Side-chain swaps in a minibinder against a bacterial ABC transporter related protein

The target, an ABC transporter related protein or one domain of it: MLEVNVTKKLGTTLINVSFEAPEKGITVLYGHSGAGKTSVINMLSGLLKPDKGRICLNGNVLFDSAKKINTPVHKRKAGYIFQDKRLFPFMSVRKNLLFGRKRGISPKVRLEDITALLGISDLLDRKPDFLSGGEGQRIAIGRALLAEPDFLLMDEPMSSLDQDRKNELIPYIRKIPEKFGIPVVLVTHAYEEAAALADHVVLLDGGRVTGNGKSKMILPRINYAAPLSPAQ

The starting minibinder, 82 residues long: MEEELKKVLEKGTEKGKLTEKEEKELEKLMEKVADAYQKDDEKAKEKALKNLIKFLKKYPQARHQVIPNKDAEGIVAFIISP

Computed backbone of the complex, before any changes:
Amino acid sequence: MLEVNVTKKLGTTLINVSFEAPEKGITVLYGHSGAGKTSVINMLSGLLKPDKGRICLNGNVLFDSAKKINTPVHKRKAGYIFQDKRLFPFMSVRKNLLFGRKRGISPKVRLEDITALLGISDLLDRKPDFLSGGEGQRIAIGRALLAEPDFLLMDEPMSSLDQDRKNELIPYIRKIPEKFGIPVVLVTHAYEEAAALADHVVLLDGGRVTGNGKSKMILPRINYAAPLSPAQ
Amino acid sequence: MEEELKKVLEKGTEKGKLTEKEEKELEKLMEKVADAYQKDDEKAKEKALKNLIKFLKKYPQARHQVIPNKDAEGIVAFIISP
């Protein structure tokens, strides 16, 4: 169970969010550009320090202002998949995938299982240049999983992809919670992505939670009233 | 040291390309940073970061290859916890 109760003032914007993410499954943070989605995911990763509150993963406290706990980014064991390609262009796909892997420890997650799961086995000896955006994101996901994280954070992972590449990526993302038994927190403004991916939805507006629950209870109420768009 | 890495990356990149030998050196430097943080060894972290920073100062074109966009804080966090 991921538990989040935090506040953060960013200029004139006050972020004040409270929600839970199940131990297994995909929780989607859904809302307009500027609703605070990226700030929330950055606070989960440790990239942004909350002003006060608490973040806890399965009883492990990552942040608690009252107890003066702020776990460093590298100790949070979060896999962070960014919107843009952050593959190292000077490394092969194989070396990118293995970059964060724990050294000197027998791995619980094998490279061959990840590359088969993500359909990237034929790409291992290539450099990232000339990969499709969908292939690049699957490699970024594989790299995060090979580091054996306790949870995954995905910031608009499909926003730069055309529809065919989104359709290819969605099934791979859906398999992650089932296969690894870890929570996934995914940020999007696209209803279709939330509908395809979410087990649980957190609605964000103006830095606040305006709805929180199972996807099939939340998403039908918003689709027909106010579709979202990144340009708007 | 992490702040110094961020500052070096924020100075921007120069145009140019690393040789294959220089690319392999950069790869090793980055792997040593990742290993040091995995082990949570403060002396190893300081040494690895110092060596990476020295390389990035000597080869400004390498800054582009470490940071494919301008989010230096995100890249520093990624390098230390990929």

The site centers on a target loop carrying Phe88, Phe90 and Met91, and a neighboring helix carrying Lys95 and Phe99. Around these lie His74, Asp84, Arg86, Arg103 and Lys127. The binder covers this surface mainly with its second and fifth helices. All structures and binding changes here are computed, not measured. Each step modifies the parent, meaning the best design so far. Swaps always name binder residues.

Step 1 is Glu27Trp + Gln65Lys. Glu27, in the second helix, rests against the target's Phe90 and Met91 and forms a salt bridge with Lys95, while Gln65, in the fourth, touches Phe90. In simulations of the complex, the variant is predicted to bind far less favorably than the parent. No reliable pose emerges. Losing the salt bridge and adding a bulky ring could explain this, but the two swaps cannot be separated.

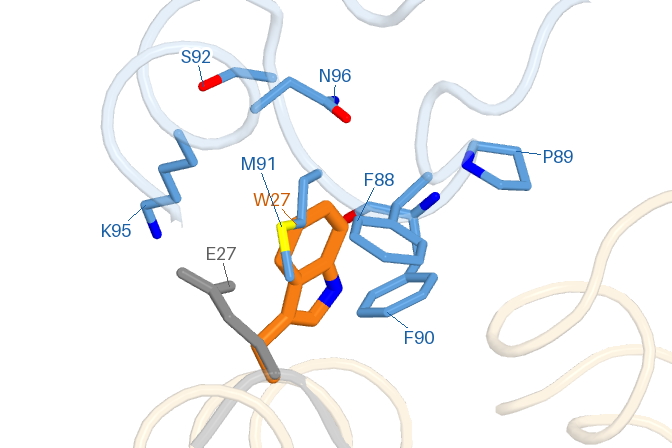
Glu27Trp laid onto the parent's pose near Phe90, Met91 and Lys95, with the old side chain gray, the new one orange and target residues blue. Throughout, dashed lines are the polar contacts of just the one model drawn; some don't hold up in repeat predictions, and the text doesn't count them.

Step 2, Gln65Phe, changes only the glutamine touching the target's Phe90. The target is predicted to find this an essentially unchanged partner, so the parent stays. The new ring also meets Phe90, apparently adding little to what glutamine supplies.

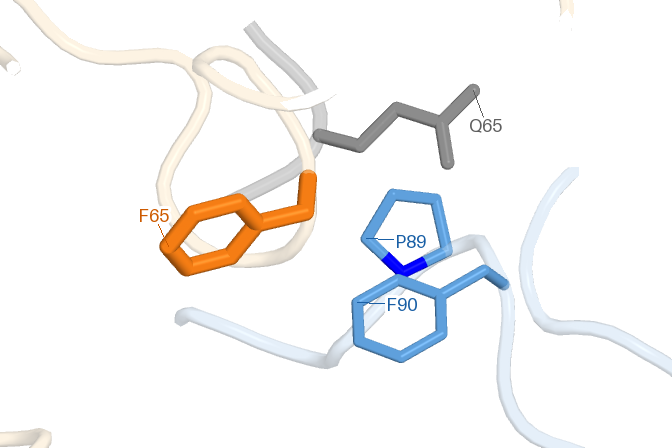
Gln65Phe with the target's Pro89 and Phe90.

Step 3 is Asn69Gln, in a binder loop where asparagine hydrogen-bonds to the target's Asp84. Versus the parent, the variant is predicted to be the weaker binder. Gln69 holds no lasting contact. It has the same amide on a longer arm, which suggests that reach matters here.

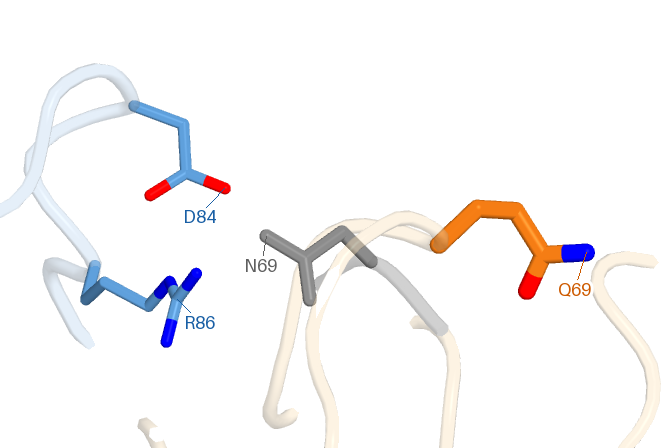
Asn69Gln with the target's Asp84 and Arg86.

Step 4 is Asp35Glu + Asn69Phe. Asp35, in the second helix, lies against the target's Arg103, and Asn69 bonds to Asp84. In the model, the change seems to hurt badly. The binder's placement becomes uncertain. Phenylalanine cannot supply the hydrogen bond, making it the likelier cause.

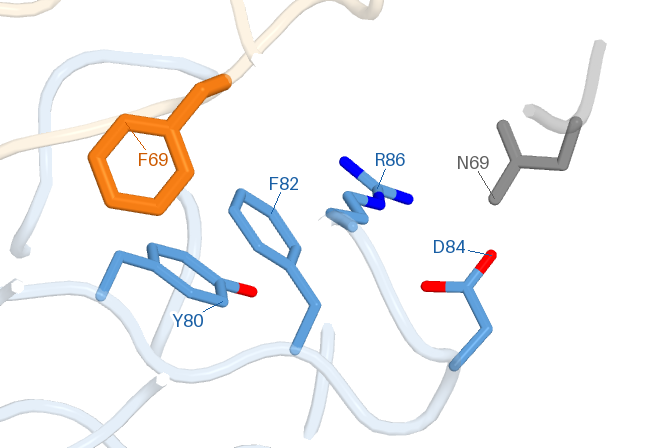
Asn69Phe laid onto the parent's pose near Phe82, Asp84 and Arg86.

Step 5 is Asp35Glu + Ile79Leu, pairing the same swap beside the target's Arg103 with one in the fifth helix, where Ile79 grazes Phe99. The simulated variant is expected to bind about as favorably as the parent and is not kept. Glu35 still meets Arg103, and Leu79 settles against Phe99. Since Glu35 is tolerated here, suspicion for step 4 falls further on Phe69.

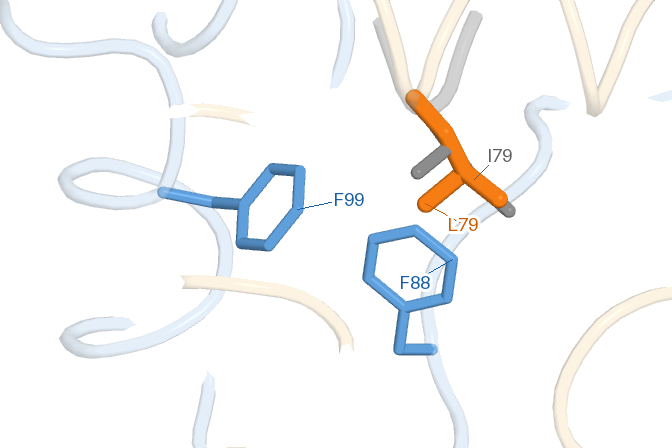
Ile79Leu with the target's Phe88 and Phe99.

Step 6 is Glu23Gln. This second-helix glutamate touches the target's Phe90 and pairs with Lys127. With the swap in place, the target is expected to find the binder a much looser partner. The model settles on no convincing arrangement. Glutamine keeps nearly the same shape but lacks the charge, so the salt bridge is probably important.

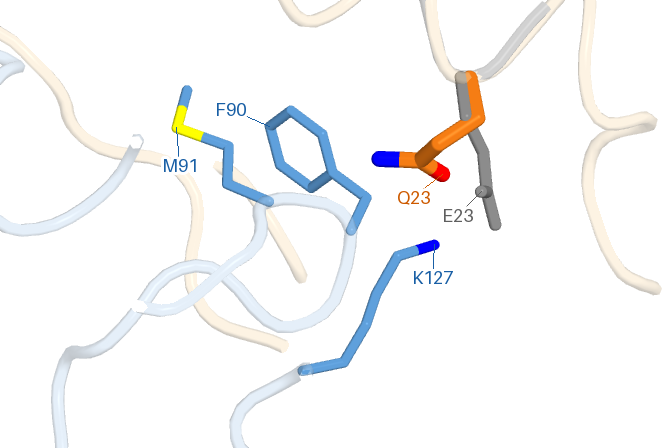
Glu23Gln laid onto the parent's pose near Phe90, Met91 and Lys127.

Step 7 is Tyr37Phe + Asn69Phe. Tyr37, in the second helix, leans on the target's His74, and Asn69 is the partner of Asp84. Against the parent, this is predicted to be by far the weaker binder. Again there is no dependable pose. Every variant lacking Asn69 has fared worse, although the tyrosine's lost hydroxyl may contribute here.

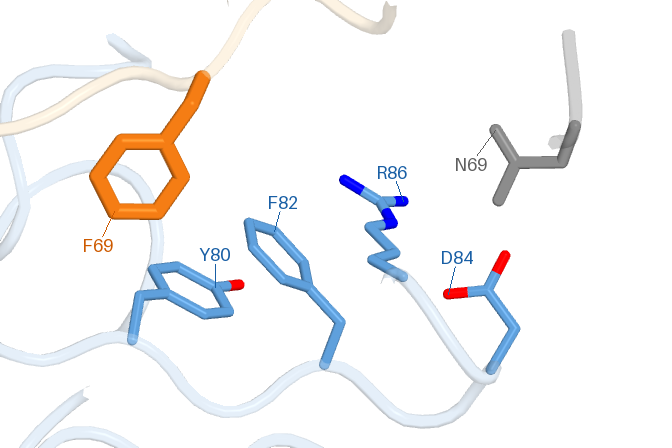
Asn69Phe laid onto the parent's pose beside Tyr80, Phe82, Asp84 and Arg86.

Step 8 is Lys45His + Glu73Met. Lys45, in the third helix, hydrogen-bonds to the target's His74, and Glu73, in the fifth, only brushes Leu47. The change seems to hurt predicted binding severely. With no trustworthy complex to inspect, the cause is unclear: histidine has less reach than lysine, and methionine removes a charge.

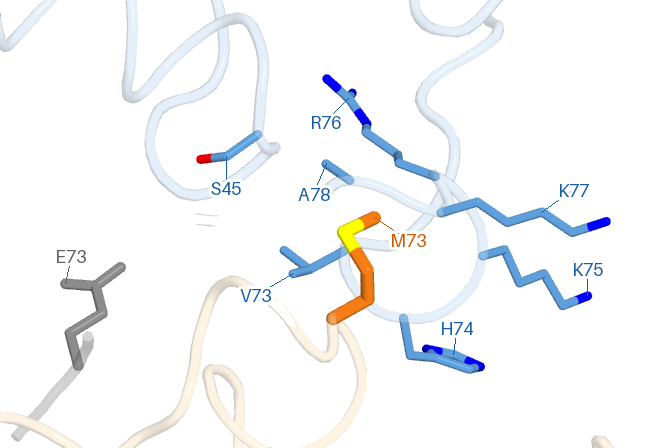
Glu73Met laid onto the parent's pose near the target's Val73, His74 and Lys75.

Step 9 is Glu27Asp + Gln38Asp. Glu27 pairs with the target's Lys95, while Gln38, also in the second helix, touches Lys102 and hydrogen-bonds to the backbone of Arg103. In simulation, the variant is predicted to bind much less favorably than the parent. Its position is poorly defined. Both side chains become shorter and may fall short of their partners, and aspartate also suits helices poorly.

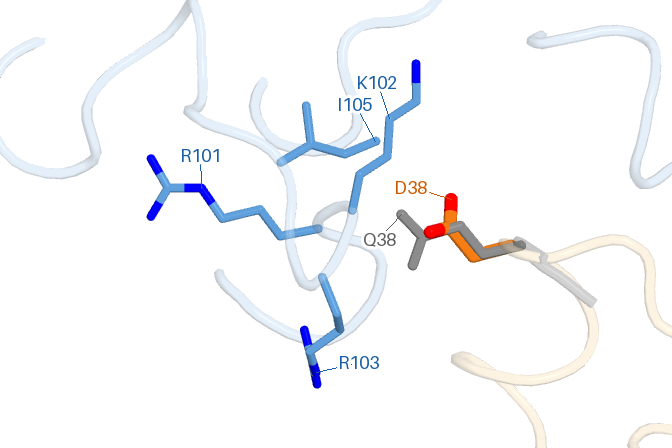
Gln38Asp laid onto the parent's pose near Arg101, Lys102 and Arg103.

Step 10 is Leu26Glu + Glu31Thr, both in the second helix. Leu26 sits on the target's Phe90 and Glu31 on Phe99. The target is predicted to find this a looser partner. Glu26 still reaches Phe90, but Thr31 only skims Phe99 and Arg103. A charge against one ring or thinner coverage of the other could be responsible.

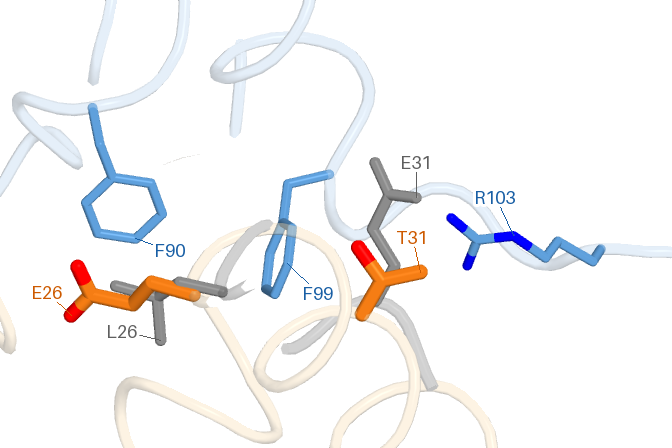
Leu26Glu + Glu31Thr with the target's Phe90, Phe99 and Arg103.

Step 11 is Glu31Phe, replacing only the glutamate on the target's Phe99. Versus the parent, the variant is predicted to be the stronger binder, and it becomes the new parent. Phe31 nestles against Met91, Lys95, Leu98 and Phe99. A large ring plausibly covers this mostly greasy patch better than a carboxylate can. Elsewhere, the binder's Met30 gains contact with Met91, Phe78 with Phe99, and Gln38 with the Arg101 backbone, while Asp40 packs less against Lys75.

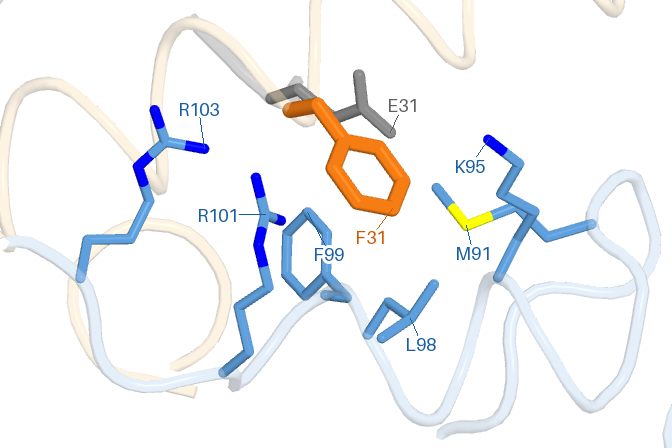
Glu31Phe with the target's Met91, Lys95, Leu98 and Phe99.

Step 12 is Tyr37Gly, removing the ring that leans on the target's His74. The change seems to do next to nothing to predicted binding, and the parent stays. Gly37 makes no steady contact, the binder's Lys45 loses its bond to His74, and Ser81 leaves Val73. These contacts appear dispensable in this parent.

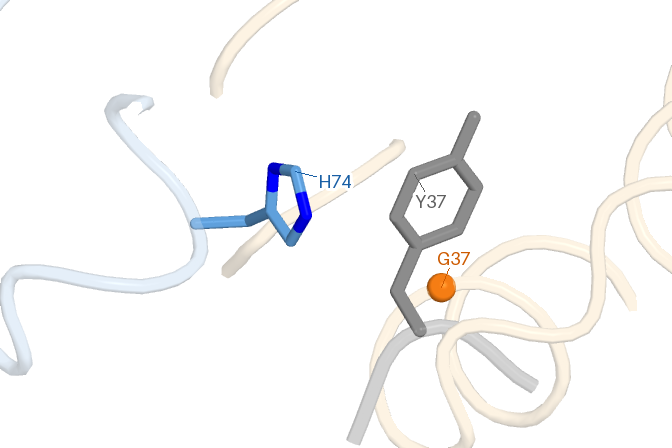
Tyr37Gly with the target's His74.

Step 13 is Gln38Lys + Ile67Ala. Gln38 now hydrogen-bonds to the target's backbone at Arg101 and Arg103, while Ile67, in a loop, has no regular partner on the target. In simulations, the variant is predicted to bind more favorably than the parent and takes its place. Lys38 bonds to the backbone of Phe99, Gly100 and Arg101 and lies along Arg101 and Arg103. Carbonyl oxygens at the end of a helix suit a positive amine, which may outweigh repulsion from Arg103. Ala67 stays off the target, but neighboring Val66 now touches Phe90, so either swap may contribute.

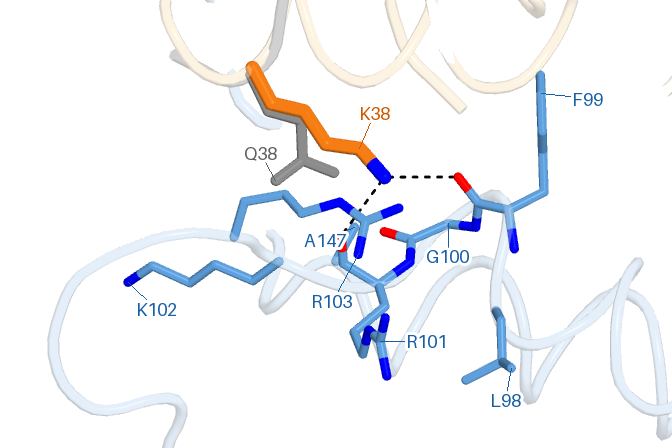
Gln38Lys with the target's Phe99, Gly100, Arg101 and Arg103.

Step 14 is Leu26Thr + Phe31Met. Leu26 rests on the target's Phe90, and Phe31 spans Met91, Lys95, Leu98 and Phe99. The target is expected to find this a far looser partner. Thr26 still touches Phe90, but Met31 retains only Phe99. The shrunken contact fits the idea that a broad ring matters at 31, though threonine may share the blame.

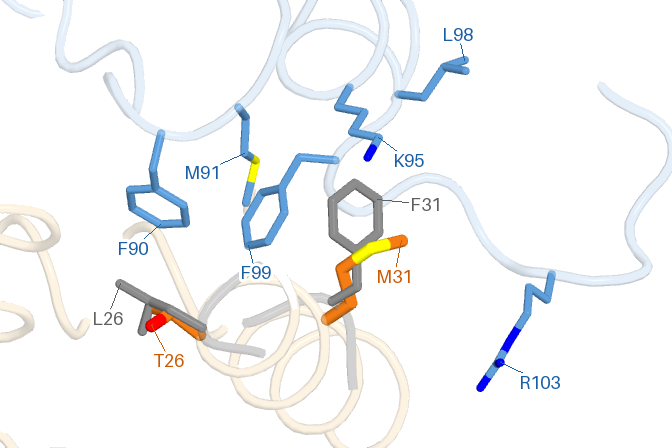
Leu26Thr + Phe31Met with the target's Phe90, Met91, Lys95, Leu98 and Phe99.

Step 15 is Tyr37Lys, again at the tyrosine against the target's His74. Versus the parent, it is predicted to be the weaker binder. Lys37 hardly reaches His74, and the binder loses the Lys38 bond to Gly100, the Asp40 salt bridge with Lys75 and the Ser81 contact with Val73. Because glycine is tolerated in step 12, the likelier problem is added positive charge near Lys75, rather than the missing ring.

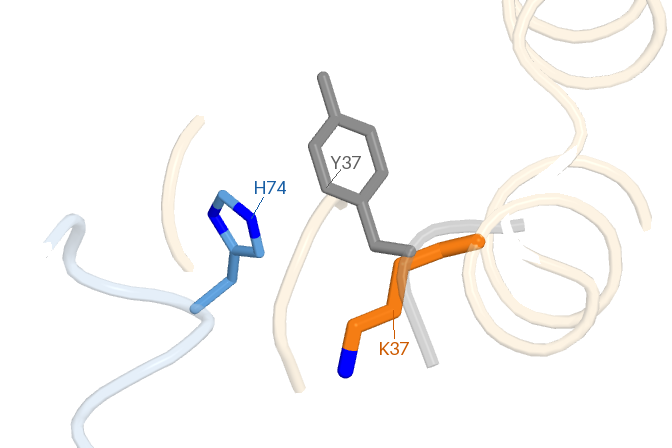
Tyr37Lys with the target's His74.

The best design is that of step 13, carrying Glu31Phe + Gln38Lys + Ile67Ala. It has a confidently modelled interface and is predicted to bind far better than the start.

Its sequence: MEEELKKVLEKGTEKGKLTEKEEKELEKLMFKVADAYKKDDEKAKEKALKNLIKFLKKYPQARHQVAPNKDAEGIVAFIISP

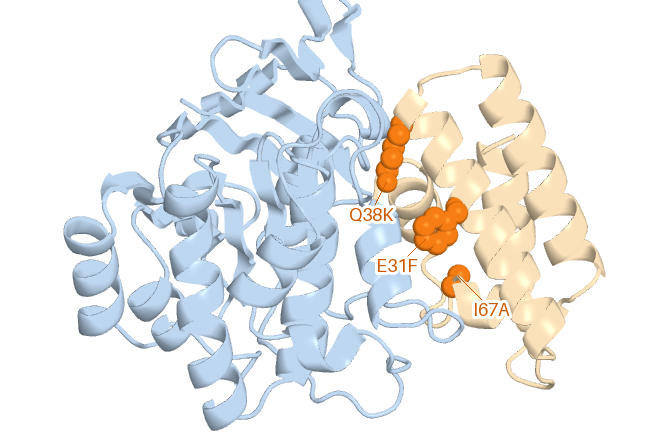
The final complex, with the target pale blue, the binder pale orange and side chains that differ from the start as orange spheres.

For this target, the predictions favor a hydrophobic core with well-placed polar partners around it. The binder's Leu26, Met30, Phe31 and Phe78 cover the surface formed by the target's Phe88, Phe90, Met91 and Phe99, with the clearest evidence for an aromatic ring at 31. At the rim, the predictions favor a negative charge at 23 for Lys127 and the short amide of Asn69 for Asp84. On evidence from paired swaps only, they also favor keeping Glu27 for Lys95 and placing lysine at 38 for the backbone from Phe99 to Arg101.

Binder positions 35, 65 and 79 tolerate some change without evident gain, and 37 can lose its ring. The predictions argue against neutralizing Glu23, lengthening or replacing Asn69, and putting lysine at 37, and more tentatively against polar residues at 26 or smaller side chains at 31.